Changing an antibody against a C_GCAxxG_C_C family protein

The target is a C_GCAxxG_C_C family protein from Akkermansiaceae. Its site consists of an alanine-rich helix, a second helix near the C-terminus, and neighboring loops that carry polar and charged side chains. The binder is an antibody Fv, made of the variable domains of a heavy chain (HC) and a light chain (LC). All structures and binding effects described here are predictions, and none has been measured.

Target sequence: MERIEQALATFRQKPLMYNCAQTVCAAFGREDLVESMASCGGGRAPEGTCGALYGAMQVMPEKSAALLAAFVAANGASTCRELKGCNRVPCQECVRRAASILVELGA

Starting design: VH: EVQLLESGGGLVRPGGSLRLSCAASEFTGKYVGMVWVRQAPGKGLEWVSAIYSVGDNIYYADSVKSRFTISRDNSKNTLYLQMNSLRAEDTAVYYCARQDLVKNIFIDLWGRGTLVTVSS VL: QSVLTQPPSVSAAPGQKVAVSCSGSSSIMGRHAISWYQQLPGTAPKLLIYDNNKRPSGIPDRFSGSKSGTSATLGITGLQTGDEADYYCGTLLIRTLKTVFGGGTRLTVL

Here is the predicted structure of the unmutated complex.
Amino acid sequence: MERIEQALATFRQKPLMYNCAQTVCAAFGREDLVESMASCGGGRAPEGTCGALYGAMQVMPEKSAALLAAFVAANGASTCRELKGCNRVPCQECVRRAASILVELGA
Amino acid sequence: EVQLLESGGGLVRPGGSLRLSCAASEFTGKYVGMVWVRQAPGKGLEWVSAIYSVGDNIYYADSVKSRFTISRDNSKNTLYLQMNSLRAEDTAVYYCARQDLVKNIFIDLWGRGTLVTVSS
Amino acid sequence: QSVLTQPPSVSAAPGQKVAVSCSGSSSIMGRHAISWYQQLPGTAPKLLIYDNNKRPSGIPDRFSGSKSGTSATLGITGLQTGDEADYYCGTLLIRTLKTVFGGGTRLTVL
């Protein structure tokens, strides 16, 4: 739970320092991934994947299938386009959910 | 020990309705799904519907969409399947099942099944 | 038609070994974990293998699973007459959360 609250606090900062992918990676101690995630916000991650979800998948790549399935179950979709469009899931909730699933997986 | 027990099966005419229940000793896990799977006599397993604890997301097989409604009552640990406009091809044993998404995407628990027969 | 394809039957003598195959497209098999279920005559299915090759508690090590390329395999060694059952592979399609099963394989122990 502490990592989830830290991720949300980082994401709420003004001015915004990190995108969703960077926020998740940083909150889980993966500063080594933060630079490479710079291009993964705003629907630019591979296959249009939610940046928060994509960042989480880089934190625990061996659990990517479980992360994806749990995220889709919680939010109804895995892409930014679908999450913001038909499912109306805000970016803060994507970060919260991705971080929460990582904690469930033992990160 | 966690158990699932289905009830509500029986004989019904085409066009009729039945409501299946599945009593669970527990199904409140964060990323747990409750699932209906059916098996027609002499045939294989066919997924019917799923409902997940988070997000209240609900999924249906195309063959039952708009005719069946899955729901749950967390205060009673009970899963439901309302089956309307029943057809002969809906004849099957209906299993309640549990799925845990964070434990690598498998059904880890099955009920004993309840038989639904749709015939004139 | 089937996302996952299994042979309809296999057989072997007691004490021997057998393999049950489950085939799918490279995109399905490359992205999804395969589970295996045993259905003894007149009973509900039971989980044998999950995550391609893991056994839940209570499943003996003579049951094994593997996945390679477009195929997954359930291996059973030291066959017993009590292993005579239908065996299903299954997976969860992770982008749609639809569960799919293979058509099932009837194991006969002769």

Numbering runs sequentially along each chain and follows no antibody scheme. Binder residues carry the prefix HC or LC, and unprefixed residues belong to the target.

In the starting model, HC Y52, HC V54, HC L101, HC I105, LC I94 and LC L97 cover the alanine-rich helix from A65 to A74. HC Y31 and HC V102 reach the second helix, between R97 and L105, while LC R31 and LC R95 form salt bridges with loop residue E47. Each mutant is built on the running best and compared with it, beginning with this design.

HC Y31E, in CDR-H1, comes out far behind in the prediction. The tyrosine lies against A70, R97, I101 and E104, spanning both helices, and hydrogen-bonds to R97. Glutamate could in principle pair with that arginine, but the mutant cannot be placed on the target with confidence. It probably suffers from losing the ring and bringing a negative charge near E104.

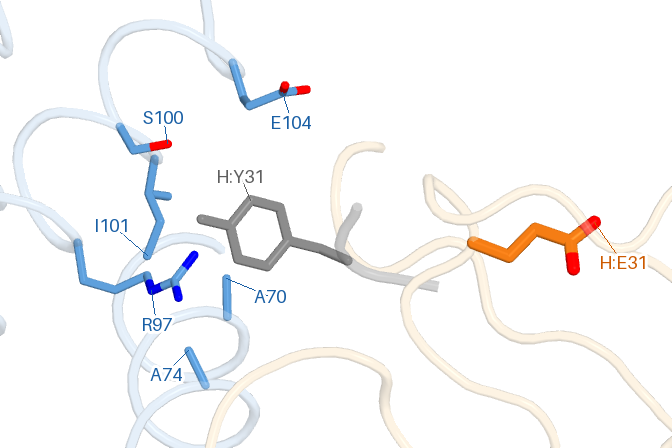
HC Y31E is laid onto the earlier pose near target A70, R97, I101 and E104, with the old side chain gray, the new one orange and target residues blue. In every panel, a dashed line is a polar contact in that particular model; the text follows the consensus of the predictions, so the two can differ.

LC R31Y, in CDR-L1, comes out about level with the running best and is not kept. The salt bridge to E47 disappears, and the tyrosine only grazes A65. This particular bridge seems dispensable, perhaps because LC R95 also pairs with E47.

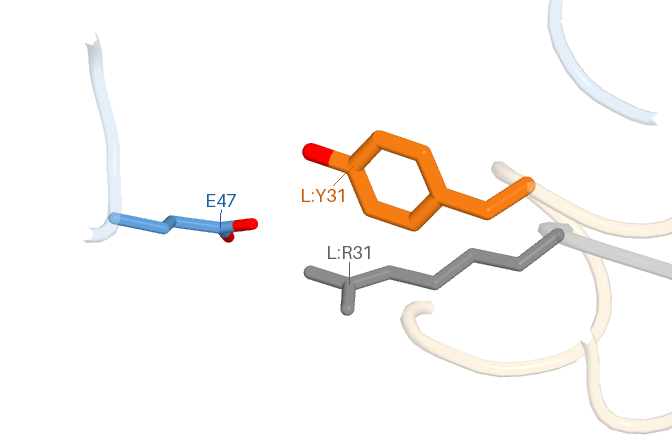
LC R31Y is shown with target E47.

With HC Y31F, the design falls far behind in the prediction. Phenylalanine retains the aromatic ring but lacks the hydroxyl, the likely partner of R97, and no reliable binding arrangement emerges. Together with the glutamate mutant, this suggests that the position needs both a ring and a polar tip.

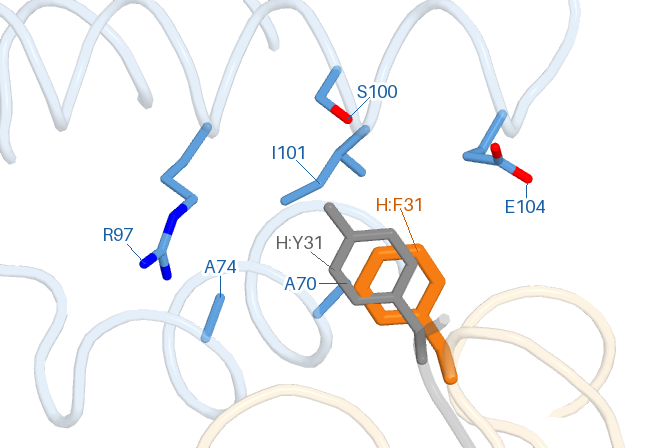
HC Y31F appears among target A70, R97, I101 and E104.

HC Y52N, a change in CDR-H2, lands far behind in the prediction. The tyrosine rests on A73, whereas the asparagine mutant has no dependable placement. Alanine offers only a methyl group, which a broad ring can probably cover better than a short amide.

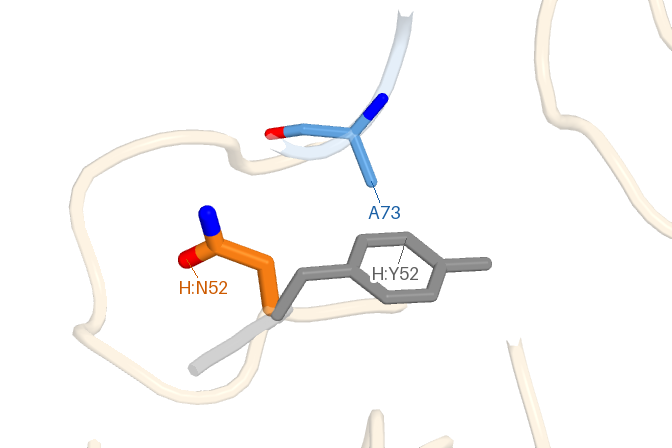
HC Y52N is overlaid on the earlier pose beside target A73.

The prediction puts HC Y52S far behind as well. Serine keeps a hydroxyl but gives up the ring that meets A73, and the modelled complex becomes uncertain. Both small polar replacements point to the size and nonpolar surface of tyrosine as the useful features here.

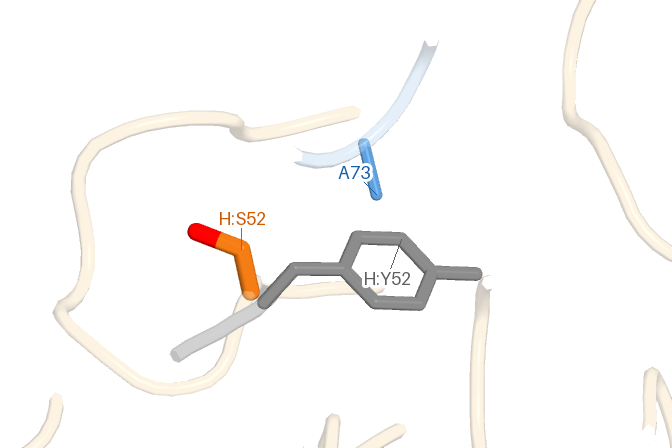
HC Y52S is set onto the earlier pose with target A73.

LC L97G, in CDR-L3, comes out far behind in the prediction. Leucine sits against A69, V72 and A73, a nonpolar patch across adjacent helical turns. The mutant's contacts cannot be read with confidence, but removing the side chain would be expected to uncover that patch and may also loosen the loop.

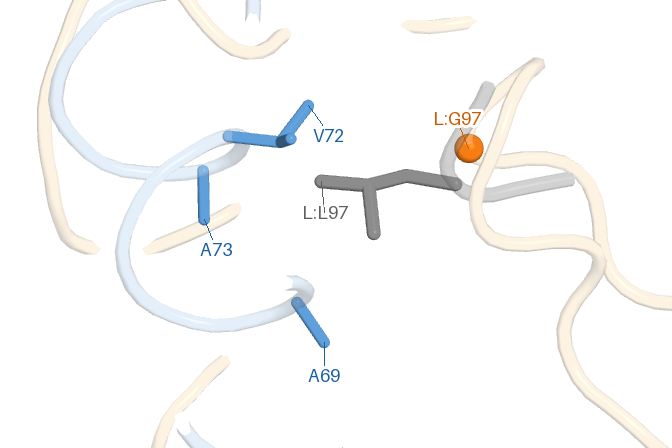
LC L97G is laid onto the earlier pose next to target A69, V72 and A73.

LC R95Y, in the same loop, finishes behind in the prediction. Arginine makes a salt bridge with E47 and a hydrogen bond with S78, and the tyrosine mutant yields no trustworthy arrangement. A neutral ring cannot replace the charge pairing, which may explain the loss. The same exchange is tolerated at LC position 31, so arginines sharing a partner need not matter equally.

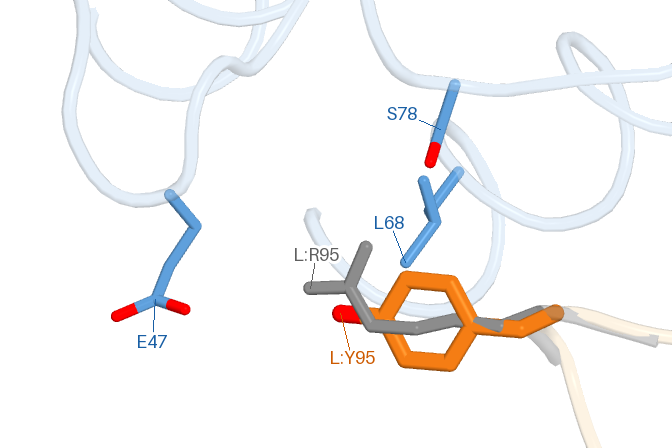
LC R95Y is drawn with target E47, L68 and S78.

The double mutant HC N57E/LC L92Y comes out far behind in the prediction. HC N57, in CDR-H2, touches A73 and hydrogen-bonds to its backbone, while LC L92, in CDR-L3, only brushes A69. The new complex is too uncertain to interpret. Glutamate cannot donate a side-chain hydrogen bond to a backbone carbonyl, and tyrosine may crowd its loop, but either change could be responsible.

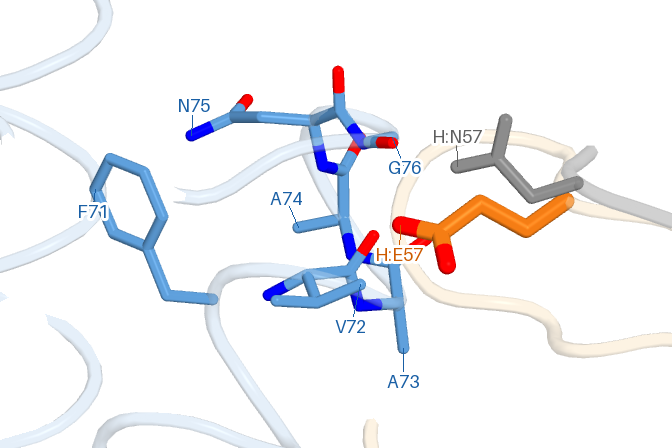
HC N57E is overlaid on the earlier pose along target F71 to G76.

LC L97T leaves the design behind in the prediction. Threonine is shorter and more polar than leucine, so it presumably covers A69, V72 and A73 less well, although there is no firm model of its contacts.

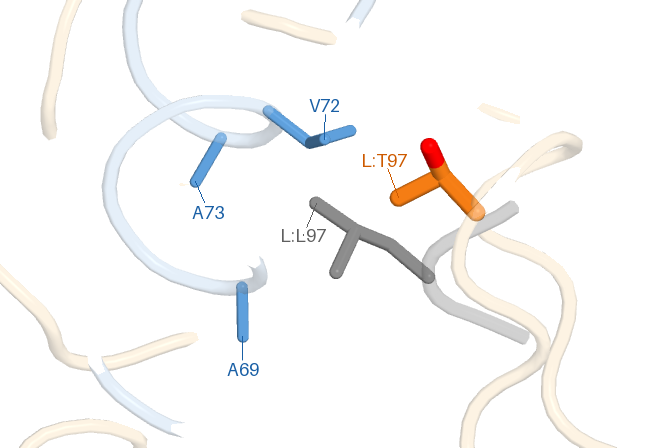
LC L97T is shown beside target A69, V72 and A73.

LC L97V trails far behind in the prediction, again without a settled placement. Valine is nonpolar, so hydrophobicity alone does not appear to satisfy the patch around V72. Glycine, threonine and valine all lack the reach of leucine, a plausible common cause. The contacts do not explain why threonine loses less than valine.

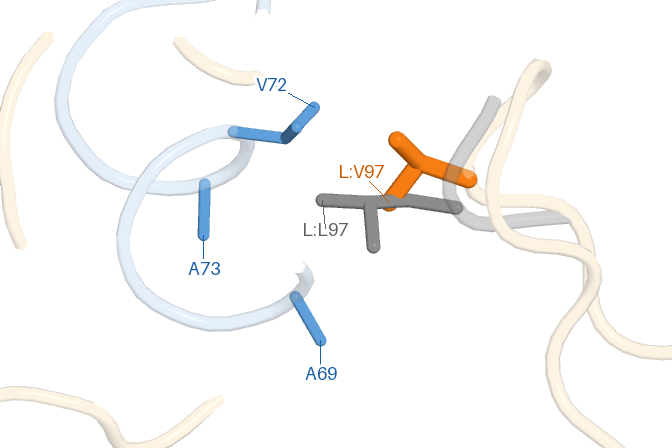
LC L97V is set onto the earlier pose with target A69, V72 and A73.

HC L101I/HC V102A, a pair of changes in CDR-H3, comes out far behind in the prediction. The original leucine covers target A69 and A70, and the valine meets target L105. The mutant has no reliable fit. Moving the branch point of one side chain and shortening its neighbor may spoil packing on both helices, but the effects cannot be separated.

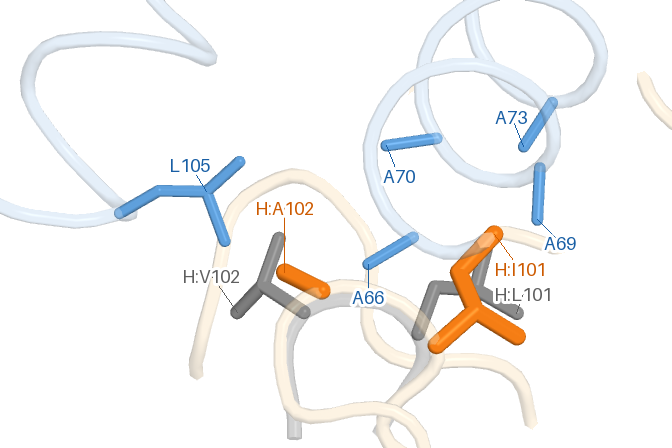
HC L101I/HC V102A is laid onto the earlier pose near target A69, A70 and L105.

LC I94T, in CDR-L3, comes out ahead in the prediction and replaces the starting design as the running best. Threonine lies against A65, L68 and A69, just as isoleucine does, and neighboring LC R95 gains a hydrogen bond to T49. The smaller, more polar residue may let the loop settle so that the arginine is better placed. A change can thus leave its own partners the same while altering those next door.

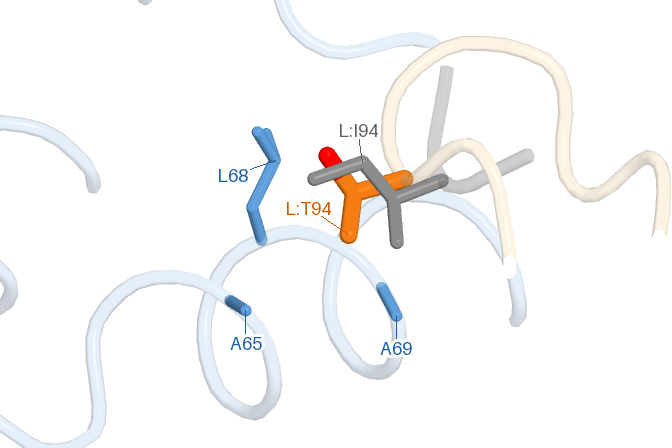
LC I94T appears with target A65, L68 and A69.

Built on that design, HC L101Y falls far behind in the prediction. Leucine fits against A69 and A70, while the tyrosine mutant cannot be positioned with any certainty. Small alanines let the binder approach the helix closely, which probably leaves too little room here for a long, rigid ring.

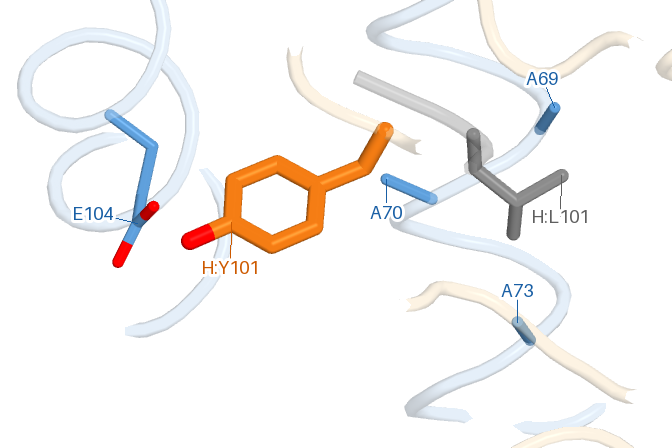
HC L101Y is overlaid on the earlier pose near target A69, A70, A73 and E104.

LC H32F, in CDR-L1, is roughly even with the running best in the prediction and is not carried forward. Neither histidine nor phenylalanine makes a consistent contact with the target, which fits the lack of effect.

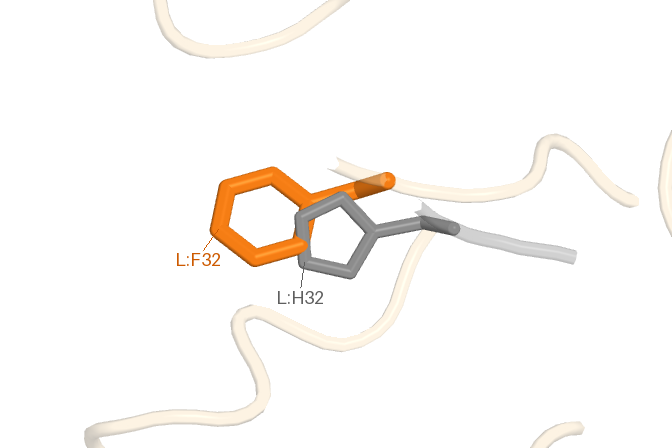
LC H32F is shown with no target residue close enough to draw.

HC K30R, in CDR-H1, comes out neither ahead nor behind in the prediction, so lysine stays. Arginine hydrogen-bonds to target S100 and HC Y31 regains packing against R97, both contacts seen in the starting model. Either side chain, however, puts a positive charge near R97. The swap presumably leaves that repulsion in place, and the recovered contacts bring no clear benefit.

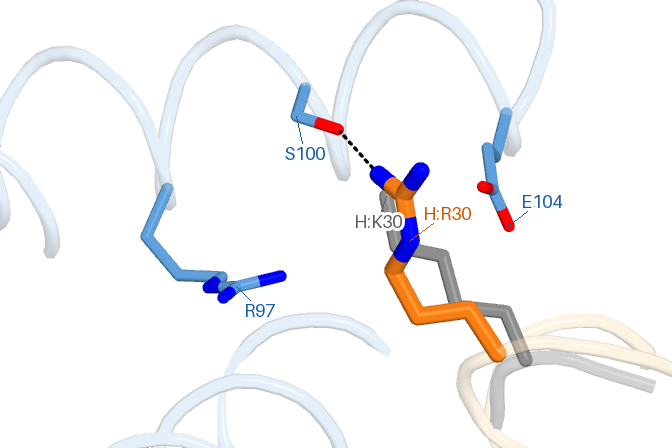
HC K30R is drawn with target R97, S100 and E104.

HC V102L, in CDR-H3, moves ahead in the prediction and joins LC I94T in the running best. Valine contacts target L105, and the longer leucine reaches E104 as well. Elsewhere, HC K30 gains a salt bridge to E104, while HC L101 loses its packing on A70. Closer engagement of the second helix appears to outweigh that loss.

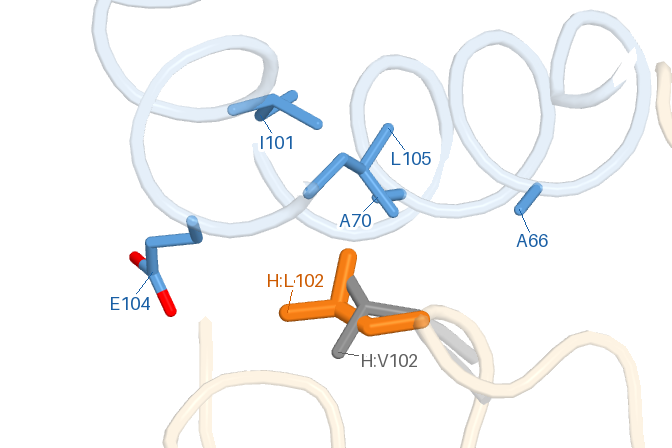
HC V102L is shown among target A70, I101, E104 and L105.

HC G55K/HC N57R, both in CDR-H2, comes out ahead in the prediction, and the pair is kept. In the design it is made from, HC G55 only skims A73 and A74, and HC N57 has just faint contact with V72, A73, N75 and G76. The new lysine rests against A74, despite bringing its charge near R97. The arginine lies on A73 and hydrogen-bonds to the backbone of A73 and A74. Carbonyls near the end of a helix often lack partners within it, so a long, positive donor plausibly suits this spot. Neither change is tested alone, and the gain belongs to the pair.

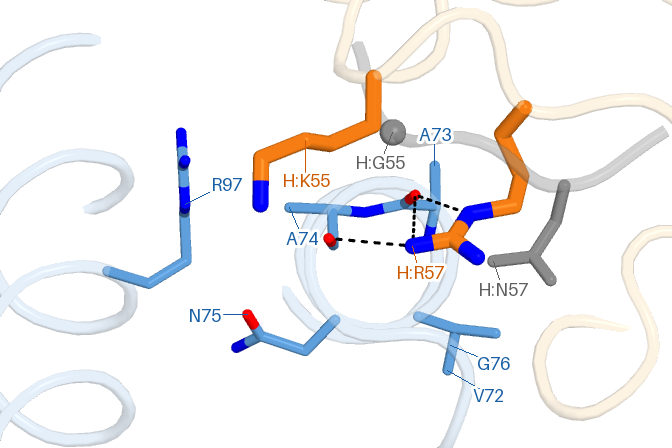
HC G55K/HC N57R appears with target V72 to G76 and R97.

The best design overall is HC G55K/HC N57R/HC V102L/LC I94T. It comes out far ahead of the start in the prediction, though its modelled interface carries only moderate confidence.

Final design: VH: EVQLLESGGGLVRPGGSLRLSCAASEFTGKYVGMVWVRQAPGKGLEWVSAIYSVKDRIYYADSVKSRFTISRDNSKNTLYLQMNSLRAEDTAVYYCARQDLLKNIFIDLWGRGTLVTVSS VL: QSVLTQPPSVSAAPGQKVAVSCSGSSSIMGRHAISWYQQLPGTAPKLLIYDNNKRPSGIPDRFSGSKSGTSATLGITGLQTGDEADYYCGTLLTRTLKTVFGGGTRLTVL

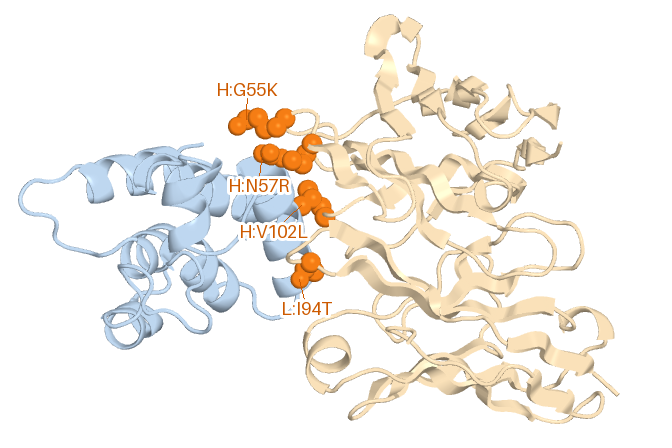
The whole final complex is shown with the target pale blue, the binder pale orange and the side chains that differ from the start as orange spheres.

Against this target, the predictions favor closely fitted, mostly nonpolar side chains along the alanine-rich helix. That means leucine at LC 97 over A69, V72 and A73, leucine at HC 101 on A69, and the compact threonine at LC 94. Tyrosine is preferred to small polar residues at HC 52, although it is not among the final model's contacts. On the second helix, they favor tyrosine at HC 31, for its packing and its hydrogen bond to R97, and leucine at HC 102 to reach E104 and L105.

Around this core, they favor long, positive hydrogen-bond donors: arginine at LC 95 facing E47, T49 and S78, and arginine at HC 57, together with lysine at HC 55, by the helix end at A73 and A74. LC 31, LC 32 and HC 30 each tolerate the replacement tried. The changes to avoid, by these predictions, are removing the ring or hydroxyl of HC Y31, shrinking HC Y52 or LC L97, and putting tyrosine in place of HC L101 or LC R95.